# Tuning a minibinder against a RelA/SpoT domain protein

The target was a RelA/SpoT domain-containing protein from Psychrobacter pacificensis, and the starting design was a 75-residue minibinder.

Target: MKDSIPSKKQVKKAGEALANSNSSTSEYKKAMQVLSIWRSLHTTPLNTFQTTLRRKVKSLNFYSPIIAQRLKRTPSIILKLQRFQDMNLARMQDIGGLRIVLSTVGEVYRLQKNILEKSSRFDHDLKKLNDYIHDPKPDGYRGLHLIFRYKSVVHPHLDGLLIELNRPDYIGE

Starting design: QSSSSSSGSSSGSAEVLEDIEEILSLMGGAKKEIADLIEEARENPKNAKSTRKKIISIARILIVLARLLIFFLQQ

Computed backbone of the complex, before any changes:
């Protein structure tokens, strides 16, 4: 089987086949292979983001920061495609992400400002900012989501890498 | 015990087992959601039609998960 980098059109078709209960076994198997490659393409951009963000976190001298990479599991990706019938797998924004846990809301907003200032060496396009600290999700989740487009000269641009900034779920009143 | 790195990993069976565990966890969540909806319908019979539609939607999720489970077990 070729290890070629799939086009965004191929990734979209794979997502459709995975969400379609009537896909043939052959179509489903091919779609799983495309998804596996698409997931793996997020690893190098995440390492790049993590290196940059570790430097920023260090320079801001935060108290006990935690930085962890996340790669969405295949069952969760497919379930999301099933839930949102028109979702394009190539544009799914939360396949690759970094979670940065900081001690206070103040530290979260300081890091956000540092990432977004024009002098930042973080030269990727901000596509979306969701402030769930001010506007919590219905389940009570609070956090700041920065979604960036990662540009590559080698393979298709990734439309979303999620940087999730939050604090521990339990913060004394 | 510490972190697991996926660098250069050819151990596909470990990742497959993790995906199977996630599928089973998602199925458990769907089962609990259906059970909660059935209890809600018993307490509020006026919502029976809406509750039935929600249960059908979750059942379709279970079909997707079952197909995925079979796929990983056939690897």
């Amino acid at each position: 089987m070729k290890d070629s980098i799939p086009s965004k059109k191929q990734v979209k078709k794979a997502g459709e086949a995975l969400a379609n209960s009537n896909s043939s076994t052959s179509e489903y198997k091919k779609a799983m292979q495309v998804l596996s490659i698409w997931r793996s393409l997020h690893t190098t951009p995440l390492n790049t983001f993590q290196t940059t963000l570790r430097r920023k976190v260090k320079s801001l001298n935060f108290y006990s920061p935690i930085i962890a990479q996340r790669l969405k599991r295949t069952p969760s990706i497919i379930l999301k495609l099933q839930r949102f019938q028109d979702m394009n797998l190539a544009r799914m924004q939360d396949i690759g992400g970094l979670r940065i846990v900081l001690s206070t809301v103040g530290e979260v907003y300081r890091l956000q400002k540092n990432i977004l200032e024009k002098s930042s060496r973080f030269d990727h396009d901000l596509k979306k900012l969701n402030d769930y600290i001010h506007d919590p999700k219905p389940d009570g989740y609070r956090g700041l989501h920065l979604i960036f487009r990662y540009k590559s000269v080698v393979h298709p641009h990734l439309d979303g890498l999620l940087i999730e900034l939050n604090r521990p779920d339990y913060i004394g009143e | 015990q510490s972190s697991s790195s996926s660098s250069g990993s050819s151990s596909g069976s470990a990742e497959v087992l993790e995906d199977i565990e996630e599928i089973l966890s998602l199925m458990g969540g769907a089962k609990k959601e259906i059970a909660d909806l059935i209890e809600e319908a018993r307490e509020n019979p006026k919502n029976a039609k809406s509750t039935r539609k929600k249960i059908i939607s979750i059942a379709r999720i279970l079909i997707v998960l079952a197909r995925l489970l079979i796929f990983f077990l056939q690897q």

The binder sat on two helices. The first set its acidic Glu15, Glu18, Asp19 and Glu22 around the target's Arg73, with Ile23 and Leu26 against the target's Pro75. The second laid mostly hydrophobic side chains across the target's Tyr28, Met32, Ile78 and Leu79.

Every structure and binding verdict here was computed, not measured. Each step mutated the best design so far, called the template, and was compared with it. Mutated residues are the binder's, and the partners they touch are the target's.

1. Leu68Glu replaced a leucine that rested on Met32, Pro75 and Ile78. Its predicted effect was to reduce target engagement. The model could not place this variant with confidence, but a charged carboxylate would probably be costly to bury among those nonpolar residues.

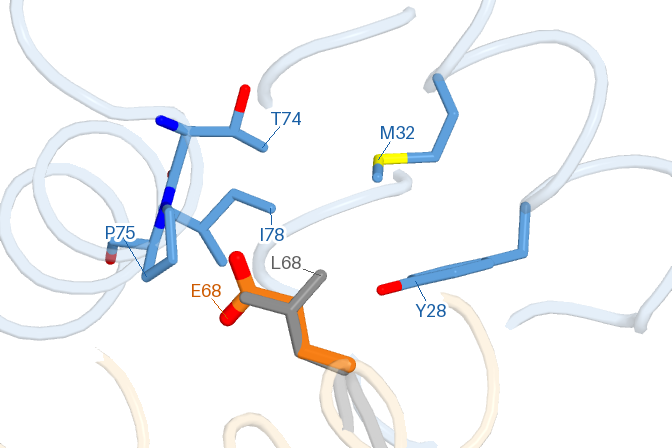
Leu68Glu beside the target's Met32, Pro75 and Ile78, with the old side chain gray, the new one orange and target residues blue. Dashes in these pictures mark polar contacts in a single prediction; only those that persist from model to model count as bonds in the text.

2. Consider Phe71Pro, which removed a ring lying against Tyr28, Lys29 and Met32. Predicted affinity fell far below the template's, and no reliable pose emerged. Proline offers little packing surface and lacks the backbone NH that a helix uses, so both the contact and the helix may have suffered.

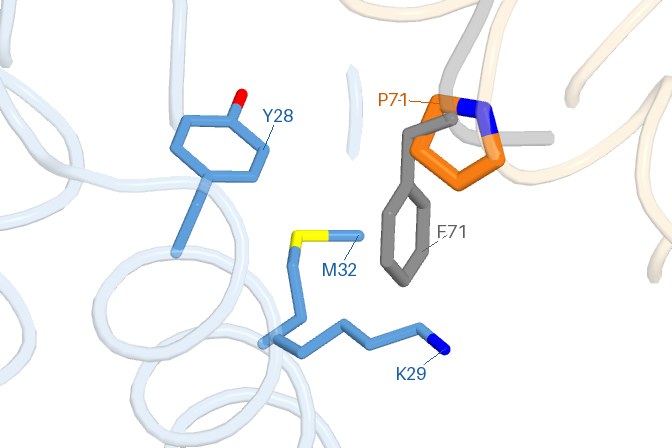
Phe71Pro with the target's Tyr28, Lys29 and Met32.

3. Arg67Val+Phe72Asp changed two residues in the second helix. Arg67 had hydrogen-bonded to the backbone of Ser21 and Ser23 and leaned on Tyr28, while Phe72 had covered Met32 and Thr74. By the prediction, the pair probably impaired binding severely, and the pose was uncertain. Valine's side chain cannot form those bonds and aspartate brings charge to a greasy contact, so either could have been responsible.

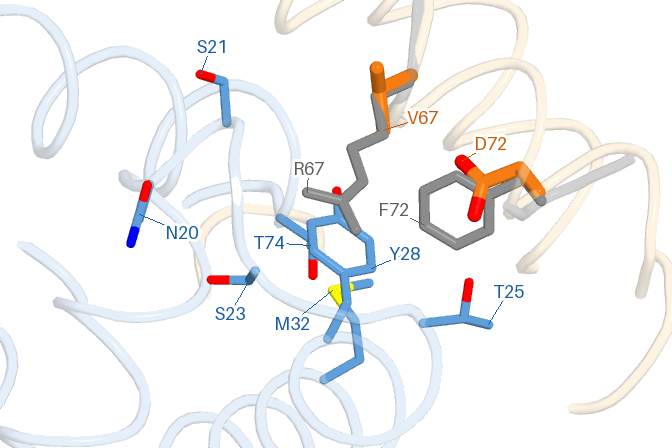
Arg67Val+Phe72Asp laid onto the earlier pose, with the target's Ser21, Ser23, Tyr28, Met32 and Thr74.

4. Ile58Thr+Leu68Ala paired a position that had no lasting target contact with the leucine on Met32, Pro75 and Ile78. It made modelled binding stronger and became the template. Thr58 stayed clear of the target, while Ala68 gave up the leucine's packing and made a backbone hydrogen bond to Tyr28. The binder's Glu33 and Ile61 also reached Arg83. A small, uncharged residue at 68 may have let the helix settle without glutamate's burial cost, though neither mutation was tested alone.

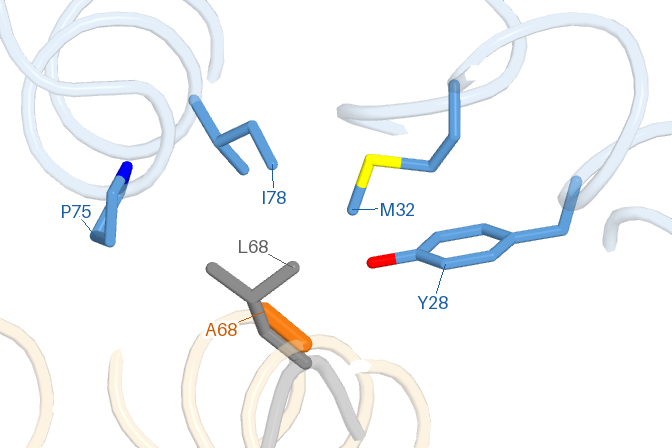
Leu68Ala with the target's Tyr28, Met32, Pro75 and Ile78.

5. Glu22Ile+Phe71Ile altered a glutamate that touched Arg73 and Pro75 and hydrogen-bonded to Ser76, along with the ring on Tyr28, Lys29 and Met32. The takeaway was that predicted binding deteriorated sharply. Both isoleucines kept the old packing partners, but the Ser76 bond vanished, as did the bond from the binder's Ala68 to Tyr28. Losing these bonds, or the broad aromatic face, could explain the drop.

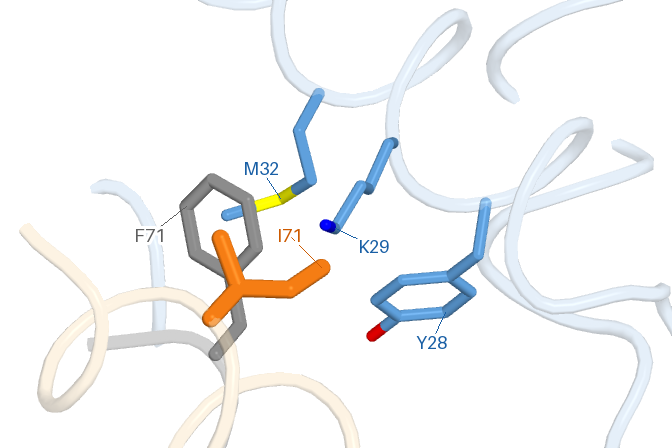
Phe71Ile with the target's Tyr28, Lys29 and Met32.

6. Ser13Arg changed a first-helix serine with no persistent partner on the target. Computed engagement was comparable to the template's, and the template was kept. The arginine found no partner either, which presumably left its charge with little to do.

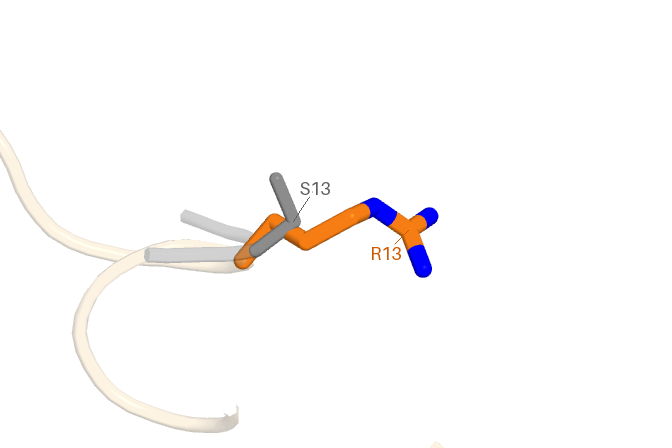
Ser13Arg, with no target residue near enough to draw.

7. Consider Asp19Glu+Glu22Asp, which exchanged two acids. Asp19 had formed a salt bridge with Arg73 and touched Pro75, while Glu22 had touched both and bonded to Ser76. Predicted affinity was greatly lowered. The pose shifted: Glu19 turned to Arg39 and Thr74, and the shorter Asp22 kept only its contact with Arg73. Since net charge was unchanged, side-chain reach seemed to matter here.

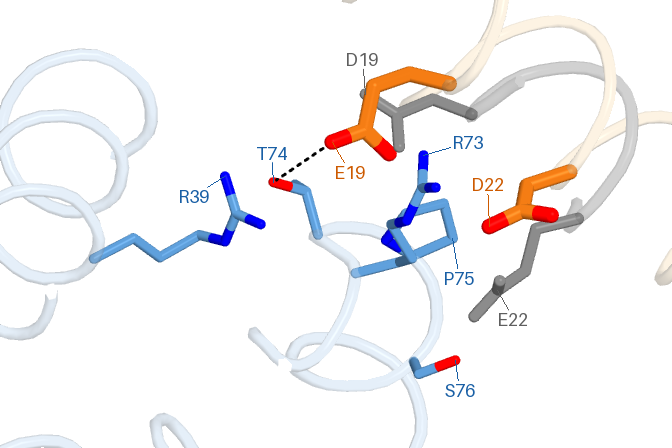
Asp19Glu+Glu22Asp with the target's Arg39, Arg73, Thr74, Pro75 and Ser76.

8. Arg67His replaced an arginine that, in this template, bonded to the backbone of Asn20, Ser23 and Ser24 and to the Ser23 side chain, and lay against Tyr28. The model indicated that it probably impaired binding heavily. Histidine kept only the Tyr28 contact. It was likely too short, and too poor in hydrogen-bond donors, to hold the loop as arginine had.

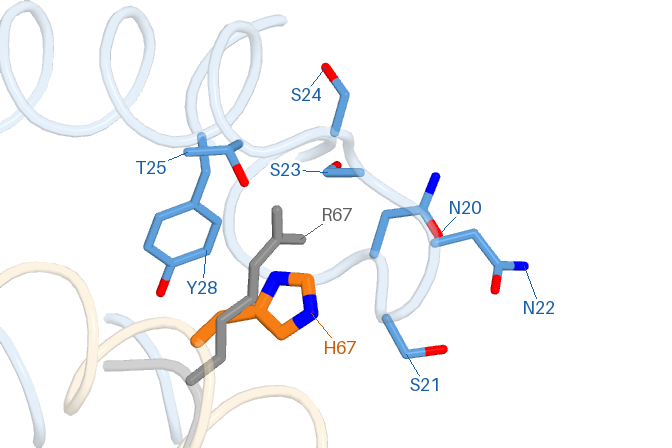
Arg67His with the target's Asn20 to Thr25 and Tyr28.

9. Ser5Leu+Arg67Tyr changed a tail serine that grazed Gln69, together with the same loop-binding arginine. It made predicted binding much weaker, with no dependable pose. The tail mutation was not isolated, but the histidine result pointed to position 67, where tyrosine's lone hydroxyl would be a poor substitute for a guanidinium group.

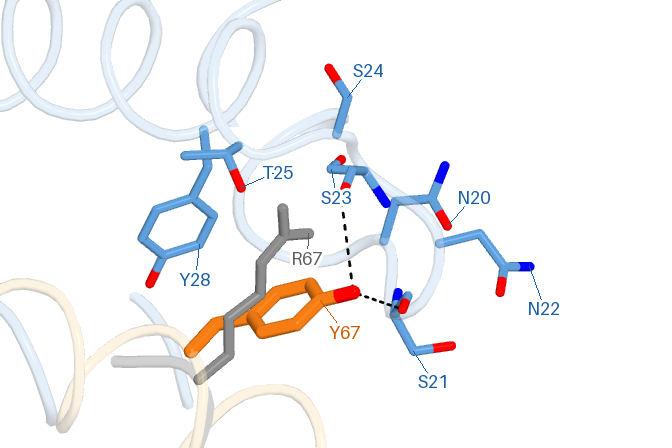
Arg67Tyr with the target's Asn20 to Thr25 and Tyr28.

10. Ser5Gly+Ser6Pro replaced tail serines that only brushed Gln69 and Thr43, respectively. The takeaway was that modelled binding held steady, so the template stayed. Neither new residue kept a regular contact, suggesting that this part of the tail contributed little.

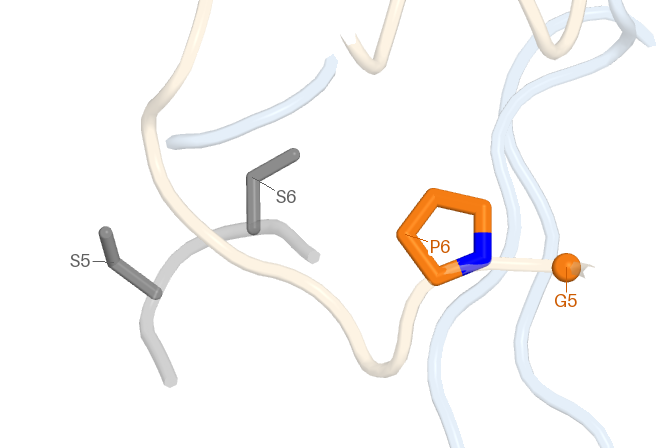
Ser5Gly+Ser6Pro, with the old binder laid onto the new pose and no target residue near enough to draw.

11. Glu22Met+Leu26Gln changed the glutamate bonded to Ser76 and a leucine resting on Pro75 and Leu79. Predicted engagement was reduced relative to the template. Met22 still touched Arg73 and Pro75 but lost the hydrogen bond, and Gln26 kept only Leu79. The binder's Glu33 and Ile61 also let go of Arg83. Every replacement at 22 had now lost the Ser76 bond, a plausible shared cause, although each came with a second mutation.

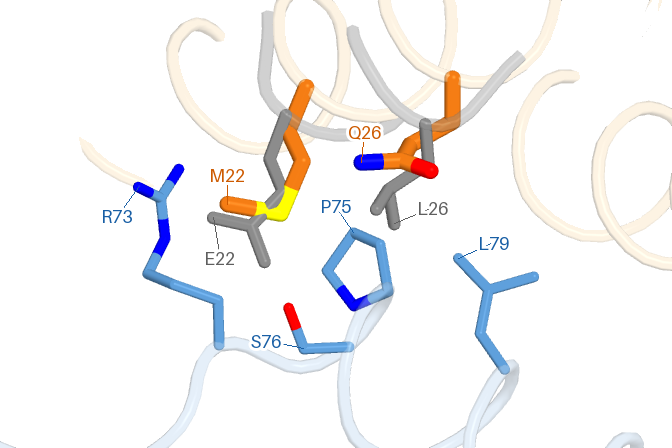
Glu22Met+Leu26Gln with the target's Arg73, Pro75, Ser76 and Leu79.

12. Consider Glu15Arg+Leu65Phe, where Glu15 had made a backbone hydrogen bond with Arg73 and Leu65 had just skimmed Pro75. Computed affinity dropped steeply. Phe65 gained packing against Pro75 and Leu79, but Arg15 lost the bond and sat close to Arg39. Repulsion between the arginines was a likely cause, though the bulkier ring might also have contributed.

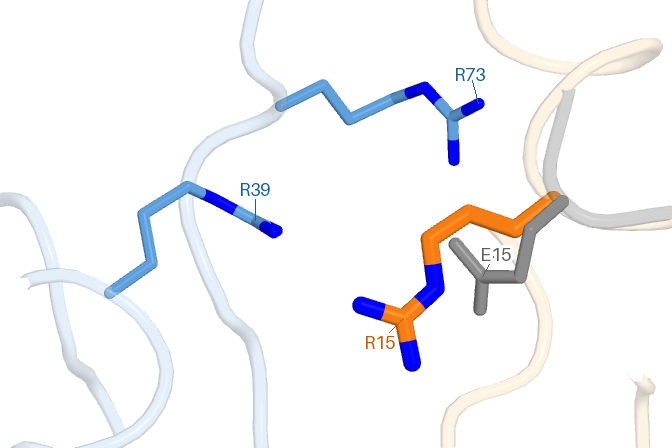
Glu15Arg with the target's Arg39 and Arg73.

13. Ile61Asn put a small polar residue where isoleucine had touched Leu79 and Arg83. According to the prediction it probably improved binding, and it became the template. Asn61 kept the Leu79 contact and the binder's Val64 gained Ile78, while Arg83 lost both its contact with position 61 and its salt bridge to the binder's Glu33. These contacts did not clearly explain the gain.

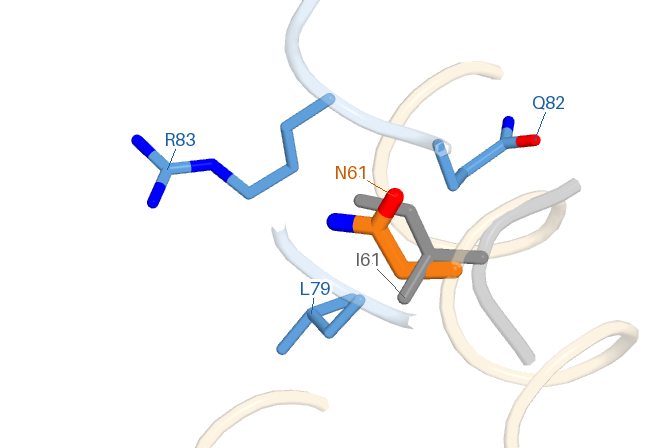
Ile61Asn with the target's Leu79, Gln82 and Arg83.

14. Ile23Ala+Ala30Glu changed an isoleucine on Pro75 and an alanine with no regular partner. It made predicted binding stronger, and both mutations entered the template. Ala23 still touched Pro75, and Glu30 formed a salt bridge with Arg83. The binder's Leu26, Val64 and Leu65 picked up Ser76, Ala19 and Pro75, respectively. The new charge pair, a closer fit around Pro75, or both may have helped.

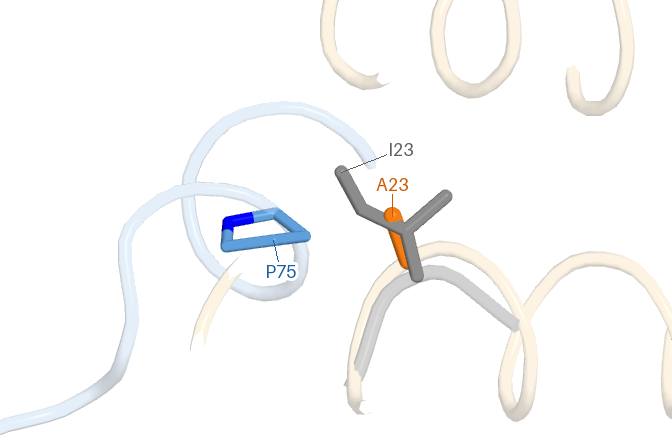
Ile23Ala with the target's Pro75.

15. Asp19Pro+Leu65Asp replaced the aspartate that paired with Arg73 and touched Pro75, and the leucine now seated on Pro75 and Leu79. The takeaway was that modelled binding deteriorated badly, leaving no trustworthy pose. Proline would remove the salt bridge and could distort the first helix, while aspartate would put charge against nonpolar residues. Their effects could not be separated.

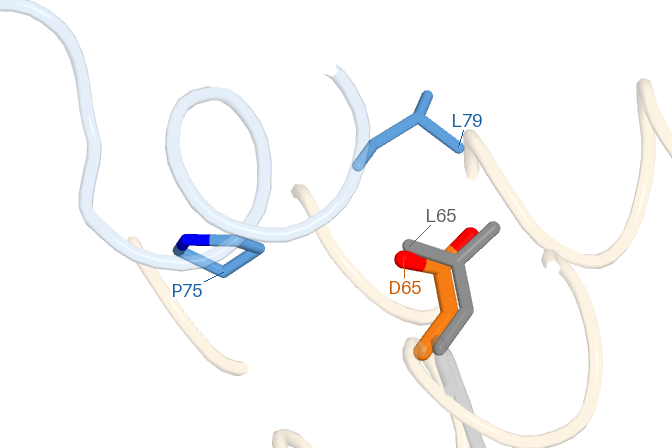
Leu65Asp with the target's Pro75 and Leu79.

The best design came from step 14 and carried Ile23Ala+Ala30Glu+Ile58Thr+Ile61Asn+Leu68Ala. It was predicted to bind far better than the start, with a confidently modelled interface.

Final design: QSSSSSSGSSSGSAEVLEDIEEALSLMGGEKKEIADLIEEARENPKNAKSTRKKIISTARNLIVLARALIFFLQQ

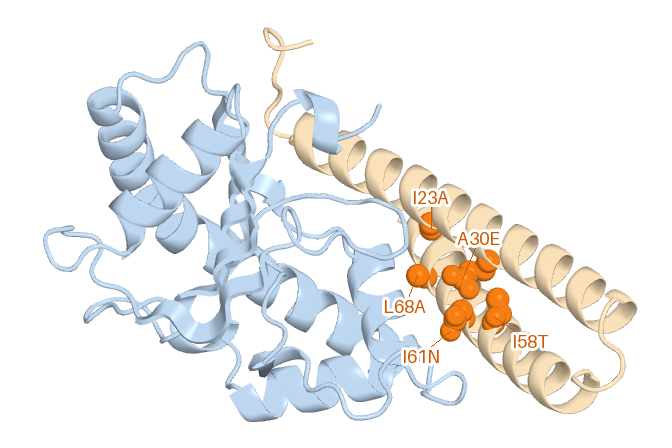
The final complex, with the target pale blue, the binder pale orange and side chains changed from the start as orange spheres.

For this target, the predictions favored acids along the binder's first helix: Glu15, Glu18 and Asp19 paired with the target's Arg73, Glu22 reaching its Ser76, and Glu30 facing its Arg83. The clearest single requirement was arginine at binder position 67, bonding to the target's Asn20 to Ser24 loop.

They also favored nonpolar cover, with the binder's Phe71 and Phe72 over the target's Met32, and its Leu26, Val64 and Leu65 around the target's Pro75, Ile78 and Leu79. More bulk was not always preferred, since the best design had alanine at 23 and 68, each introduced as part of a pair, and asparagine at 61.

Changes at binder positions 5, 6 and 13 could be neutral. The predictions argued against acids on the hydrophobic contacts, prolines in the interface helices, positive charge near the target's Arg39, and swapping the lengths of the acids at 19 and 22.